# Side-chain changes in a minibinder against an Echinostomatoidea HEAT repeat protein

The target is a HEAT repeat protein from Echinostomatoidea, possibly a single domain of it.

Target sequence: MSGEAVELFPTLDLLCAPKKLNREKGEERLRETTLTQHDLTFLCKWIADKLEGLSNWEEIYGGLMAANIMLQKVNDEQLNELNLIPELEARVLECHDNYEYRVRIAAGQLMGIMCHRRGLPMFKKFLPSVIHGVLDNLERSPDAPVTETESALRELIIAKVCL

Starting binder sequence: SPRRLRRLLRRFERELQRLARARTPAARKAIVDRIIAVVQAIARELARDASEEDRRELEEFLEEFPDEVRRRR

Modelled complex:
Amino acid sequence: MSGEAVELFPTLDLLCAPKKLNREKGEERLRETTLTQHDLTFLCKWIADKLEGLSNWEEIYGGLMAANIMLQKVNDEQLNELNLIPELEARVLECHDNYEYRVRIAAGQLMGIMCHRRGLPMFKKFLPSVIHGVLDNLERSPDAPVTETESALRELIIAKVCL
Amino acid sequence: SPRRLRRLLRRFERELQRLARARTPAARKAIVDRIIAVVQAIARELARDASEEDRRELEEFLEEFPDEVRRRR
């Protein structure tokens, strides 16, 4: 049967879990769940809450992954009825500067799907900040893993190129 | 072309690794200049099939891009 808002809470708790295996389980469950319009509206509010304020990195991660999965599942008509992408634009750039590398990677993946859904204008909007952030991070921490800092650009390119 | 984009992405990745190892301001500046050039090439390749107007707007954006990336302090 389809999921309802109450049924979603266990899945959303998994997305924010401290253990990676549990986060992966939550992601799989959310991908498999049929989401009603009520569920989509609830999820948009839930995501906004997780990406604001004093959330810990696991909660921010859960919000980013929920947003990514929503953008994979909704059609254009559903997306146009939601205010998801405009609300994500500033928050995803903030998340790309997060202390936790897993949050930075998740933010890059989300930017990629956002660019897939909105095309060249979104790509142009993100590119200067992404490159500035990558270069600035390497100047501050020259030993930082390069693969973490480049993930957003890779995801933008992958999302745009149809293989 | 997907092959050209993959080649450009590998070049971007290699330049980032060089930047992480660079010890002098002159070496860092040269590598940053090359990174900016590679990113511009990636953007042009992504817009290859875009309209003439979109490509013109992209070129205007890319003309300002190096300054927008570099901080002035």

The structures and binding effects described here are computed, not measured, and are at best reasonable estimates.

## The binder's three helices

Leu58Ile, in the binder's third helix, scores far below the starting design. Leu58 rests against target Lys124, whereas the isoleucine variant cannot be placed on the target with confidence. Isoleucine branches closer to the backbone, which may upset helix packing, but one lost contact hardly explains so large a drop. The starting design remains the parent sequence, the best so far and the basis for the next variant.

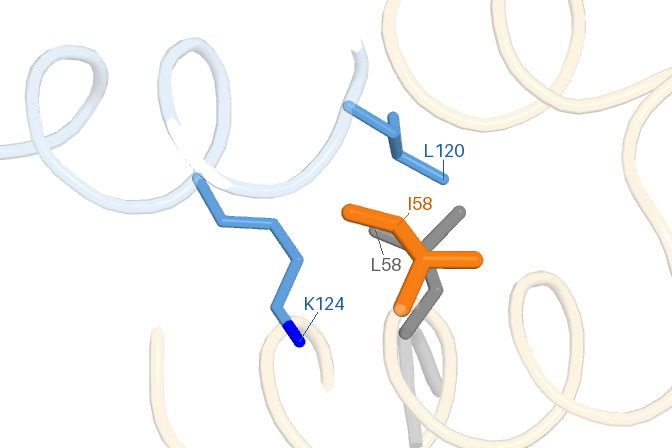
Leu58Ile is shown beside target Leu120 and Lys124, with the old side chain in gray, the new one in orange and target residues in blue. Only one of the repeated predictions is pictured each time, with dashes for its possible hydrogen bonds; the description keeps to bonds found in a majority of the models.

Glu68Asp, further along helix 3, scores about level with the parent sequence and is not kept. Glu68 lies against target Pro128, which the shorter aspartate only grazes, while binder Arg73 picks up a contact with target His132. Either the proline contact matters little or the two changes offset each other.

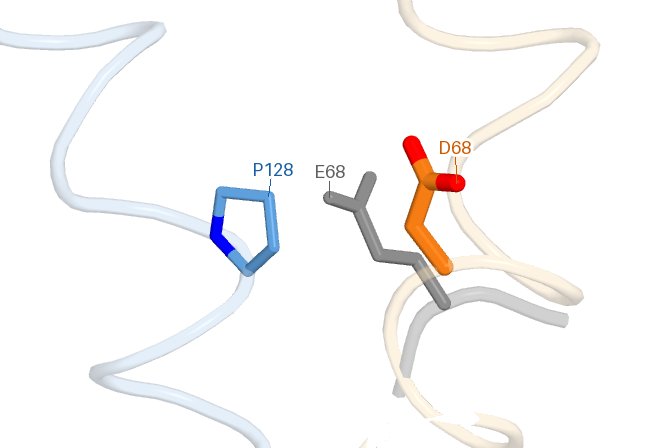
Glu68Asp is shown with target Pro128.

Leu16Phe, in helix 1, is predicted to diminish binding sharply and is dropped. Leu16 nestles among target Val134, Leu138, Val146 and Glu150, and with phenylalanine there the model finds no reliable binding position. The site is largely hydrophobic, so the likely problem is the size and rigidity of the ring.

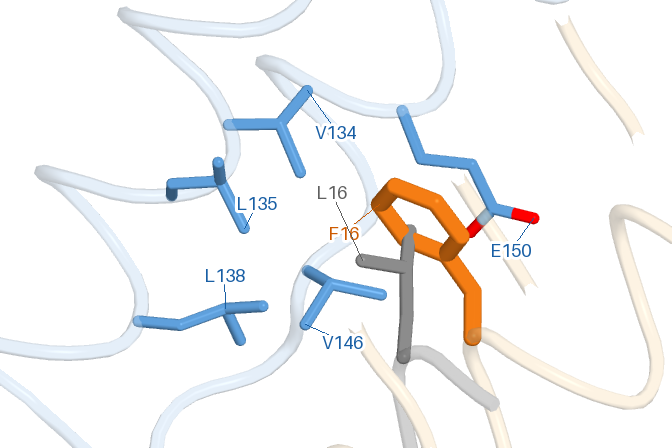
Leu16Phe is shown among target Val134, Leu135, Leu138, Val146 and Glu150.

Ile42Leu, in helix 2, comes out behind in the prediction and is also dropped. Both side chains meet target Ile157, and the variant even adds packing and a backbone hydrogen bond between binder Arg73 and target His132. These contacts do not account for the decline.

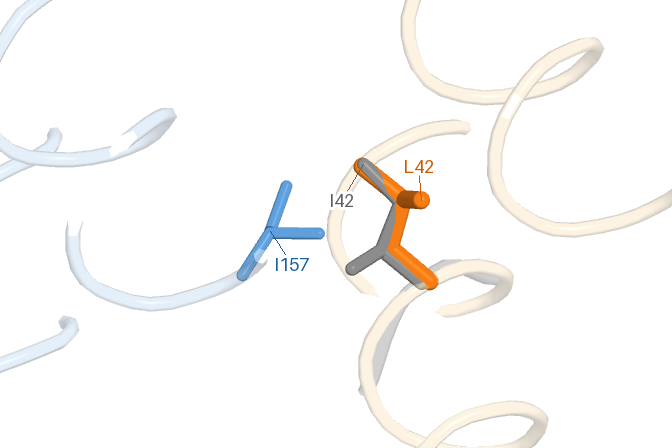
Ile42Leu is shown with target Ile157.

Ile35Asn, earlier in helix 2, scores far below the parent sequence, which stays unchanged. Ile35 covers target Leu135, while the asparagine variant yields no trustworthy complex. A polar amide is a poor partner for leucine and is less suited to a helix, so both the interface and the binder's own fold could suffer.

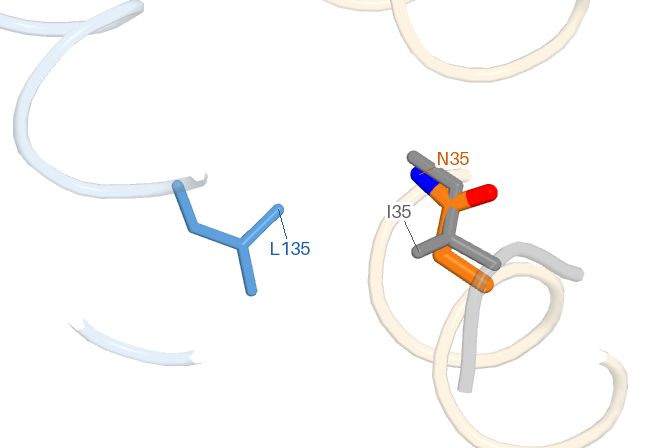
Ile35Asn is shown with target Leu135.

## Around the target's C-terminal helix and Lys124

Arg6Glu, near the start of helix 1, is predicted to boost binding and enters the parent sequence. Arg6 only brushes target Leu163, and glutamate makes no lasting contact at all, so direct interactions do not explain the gain. The charge reversal may ease repulsion in this arginine-rich helix, or suit the positive charge of target Arg154.

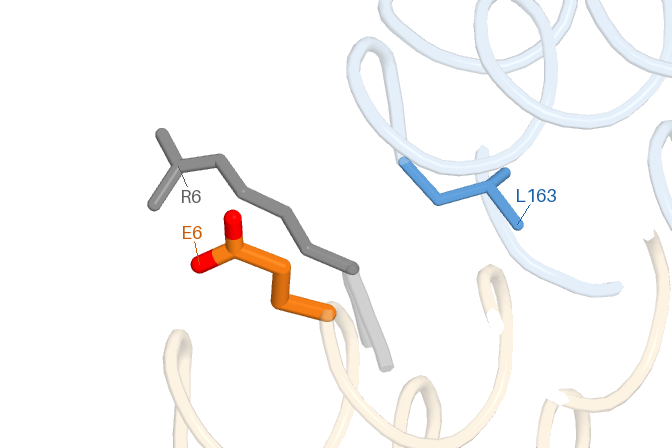
Arg6Glu is shown with target Leu163.

Ile42Leu, now on the Glu6 background, again scores below the parent sequence and is discarded. This time isoleucine has no persistent target contact, while leucine reaches target Ile157. Since leucine falls behind on both backgrounds, isoleucine may simply fit better between the binder's own helices.

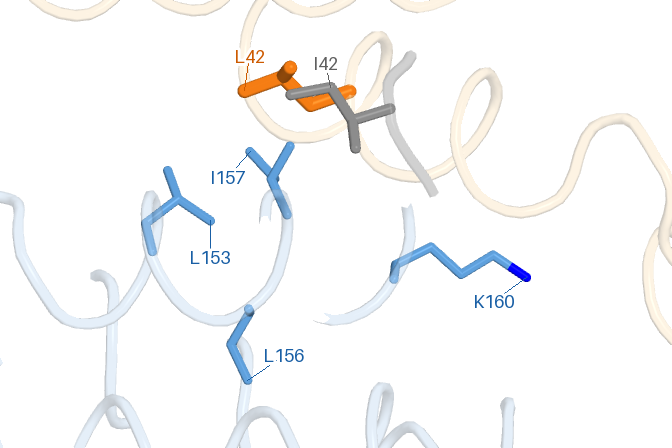
Ile42Leu is shown near target Leu153, Leu156, Ile157 and Lys160.

Leu9Phe/Ala20Arg/Glu68Leu comes out ahead in the prediction, and all three substitutions are carried forward. In helix 1, Leu9 touches only target Ile157, whereas phenylalanine also spreads over Glu150, Leu153 and Arg154. At the far end of that helix, Ala20 scarcely reaches target Pro142, but arginine lies against it and hydrogen-bonds to the backbone of Pro142 and Ala144. Such a loop offers exposed carbonyls that suit a long hydrogen-bond donor. In helix 3, leucine turns a glancing contact with target Pro128 into nonpolar packing.

Elsewhere, binder Arg28 gains a salt bridge to target Glu139, and binder Glu57 settles against target Leu120 and Lys124. Binder Ile35 and Leu58 loosen their hold on target Leu135 and Lys124, respectively. Each substitution makes chemical sense, but none is tested alone, so the credit belongs to the set.

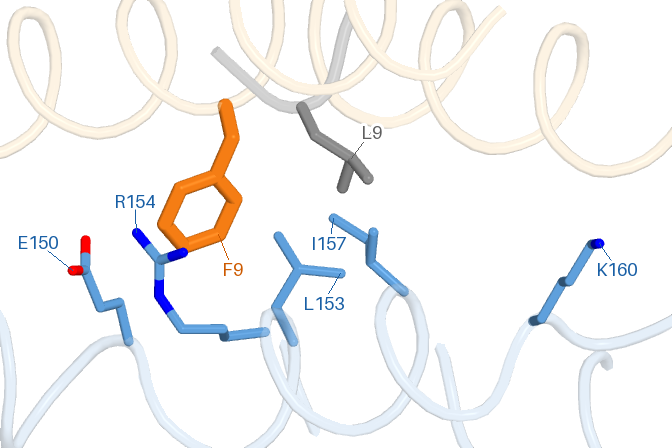
Leu9Phe is shown with target Glu150, Leu153, Arg154, Ile157 and Lys160.

Glu57Ile, in helix 3, leaves predicted binding essentially unchanged and is not adopted. Isoleucine preserves the packing on target Leu120 and Lys124 but cannot form glutamate's salt bridge to the lysine. That charge pair appears dispensable, perhaps because water weakens such interactions at the edge of an interface.

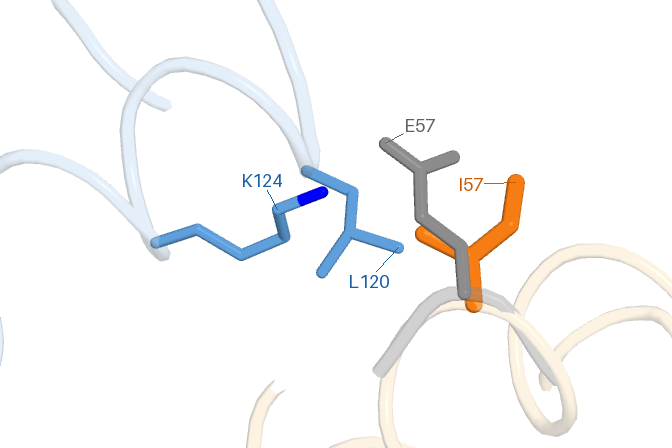
Glu57Ile is shown with target Leu120 and Lys124.

Glu6Asp scores about the same as the parent sequence, so Glu6 stays. Neither acid holds a contact with the target. This fits the idea that the earlier gain comes from removing arginine or adding negative charge, with side-chain length mattering little.

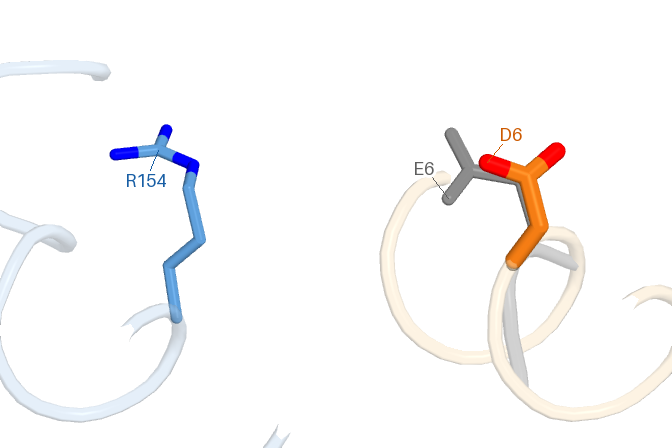
Glu6Asp is shown with target Arg154.

## Facing target Leu120 through Pro128

Ile35Val/Ala47Arg/Phe61Leu falls far behind in the prediction, and none of its substitutions is retained. In helix 2, valine gives up the faint contact of Ile35 with target Leu135. At position 47, where alanine just reaches target Leu163, arginine skims Leu120, Lys160 and Leu163, bringing a positive charge near the lysine. In helix 3, Phe61 spans target Lys124, Leu127 and Pro128, but leucine keeps only Lys124.

Binder Glu57 also loses its packing and salt bridge with target Lys124, while binder Phe12 gains a contact with target Glu150. Reduced hydrophobic coverage and charge repulsion are both plausible causes, and this variant cannot separate them.

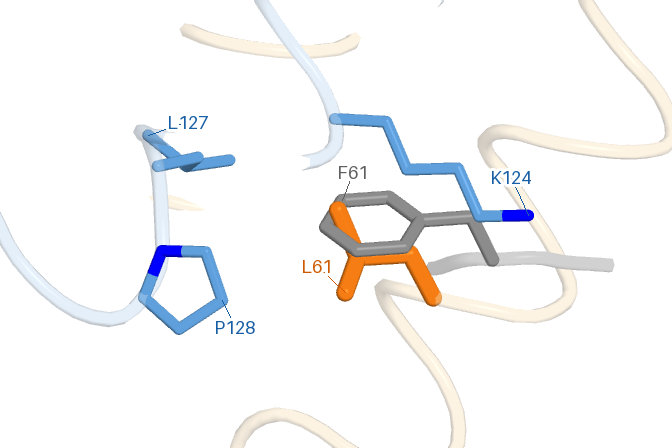
Phe61Leu is shown with target Lys124, Leu127 and Pro128.

Ala47Phe scores above the parent sequence and replaces it. Where alanine offers only a marginal contact with target Leu163, the ring packs against Leu120, Phe123 and Lys160. Two hydrophobic side chains and the aliphatic stem of a lysine make a good setting for an aromatic group. As this is a single substitution, covering that patch is the likely source of the gain.

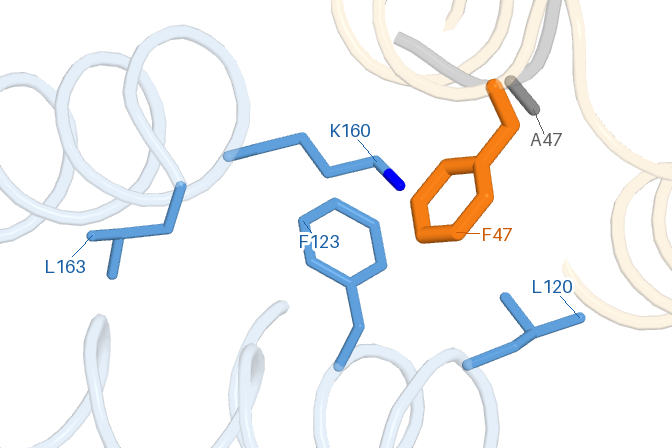
Ala47Phe is shown with target Leu120, Phe123, Lys160 and Leu163.

Glu57Leu makes no clear difference to predicted binding, and Glu57 remains. Leucine loses both the packing and the salt bridge with target Lys124 and only grazes Leu120. Together with the isoleucine result, this suggests that position 57 contributes little despite its contacts.

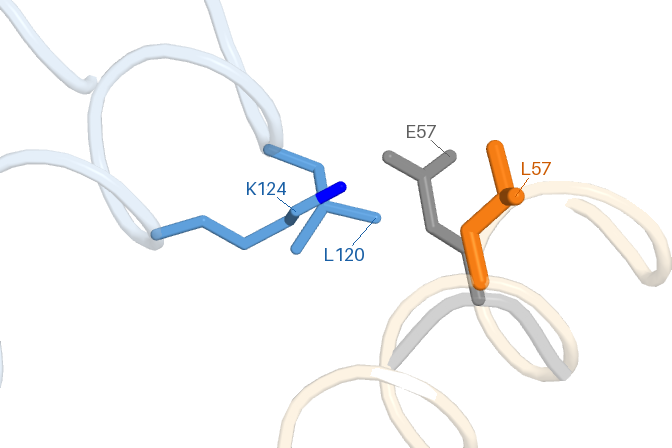
Glu57Leu is shown with target Leu120 and Lys124.

## Beside target Val146 and Ile157

Gln17Asn, in helix 1, scores on a par with the parent sequence and is left out. Glutamine leans on target Val146, while the shorter asparagine hardly reaches it. This contact between a polar side chain and a nonpolar one seems to be of minor value.

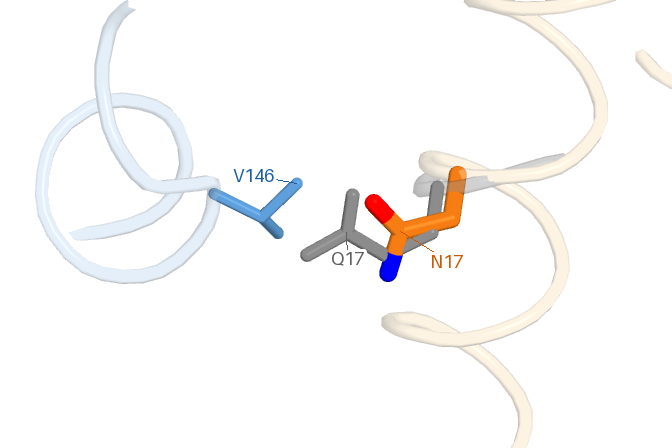
Gln17Asn is shown with target Val146.

Leu46Ala, in helix 2, is predicted to boost binding and joins the parent sequence. Leu46 contacts target Phe123, Ile157 and Lys160, of which alanine keeps only Ile157. Binder Leu5 and Phe12 gain contacts with target Ile157 and Glu150, respectively, while binder Phe61 slips off target Leu127 and binder Arg73 off target His132.

The neighbouring Phe47 already covers target Phe123 and Lys160, so a smaller residue may relieve crowding and let helix 1 settle closer. Alanine is tested only alongside Phe47, and the benefit may depend on that pairing.

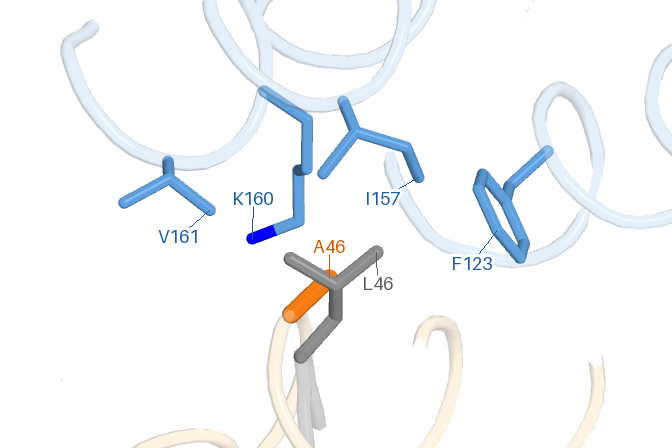
Leu46Ala is shown with target Phe123, Ile157, Lys160 and Val161.

Leu16Ser comes out behind in the prediction, so Leu16 is kept. Serine still meets target Leu138 and Val146 but loses Val134. Binder Leu19 also loses target Leu138, although binder Phe61 regains target Leu127. A small polar residue probably underfills the hydrophobic site that phenylalanine appears to overfill.

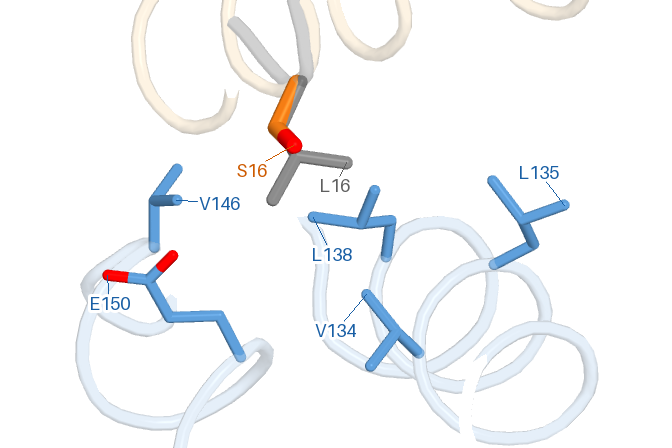
Leu16Ser is shown among target Val134, Leu135, Leu138, Val146 and Glu150.

## The whole interface

The best design overall carries Arg6Glu/Leu9Phe/Ala20Arg/Leu46Ala/Ala47Phe/Glu68Leu. It scores far above the starting design, and its interface is predicted with confidence.

Final binder sequence: SPRRLERLFRRFERELQRLRRARTPAARKAIVDRIIAVVQAIAREAFRDASEEDRRELEEFLEEFPDLVRRRR

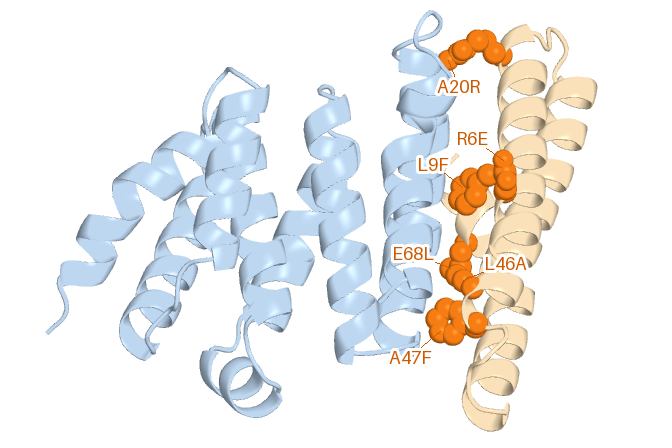
The final complex is shown with the target in pale blue, the binder in pale orange and the side chains that differ from the start as orange spheres.

The predictions favor a binder that covers the target's hydrophobic helical face with carefully sized side chains. Binder position 16 prefers leucine against target Val134, Leu138 and Val146. Position 47 favors phenylalanine against target Leu120, Phe123 and Lys160, with a small alanine beside it at 46. Binder Phe9 and Phe12 cover the surface around target Leu153, while Val39, Phe61, Phe65, Leu68 and Val69 cover the stretch from target Lys124 to His132. Support for Phe9, Phe61 and Leu68 comes from combined variants, and Phe12, Val39, Phe65 and Val69 are never varied.

At the rim, the predictions favor an acid over arginine at binder position 6. They are also consistent with Arg20 bonding to the backbone of the target's Ser141 to Ala144 loop, though it is not tested alone. Positions 17 and 57 tolerate the substitutions tried, including loss of the salt bridge to target Lys124.

The changes to avoid, by these predictions, are a bulky ring or a small polar residue at 16, asparagine at 35 and the combination Ile35Val/Ala47Arg/Phe61Leu. Even swaps between leucine and isoleucine are disfavored at 42 and 58, so side-chain shape deserves as much attention as hydrophobicity.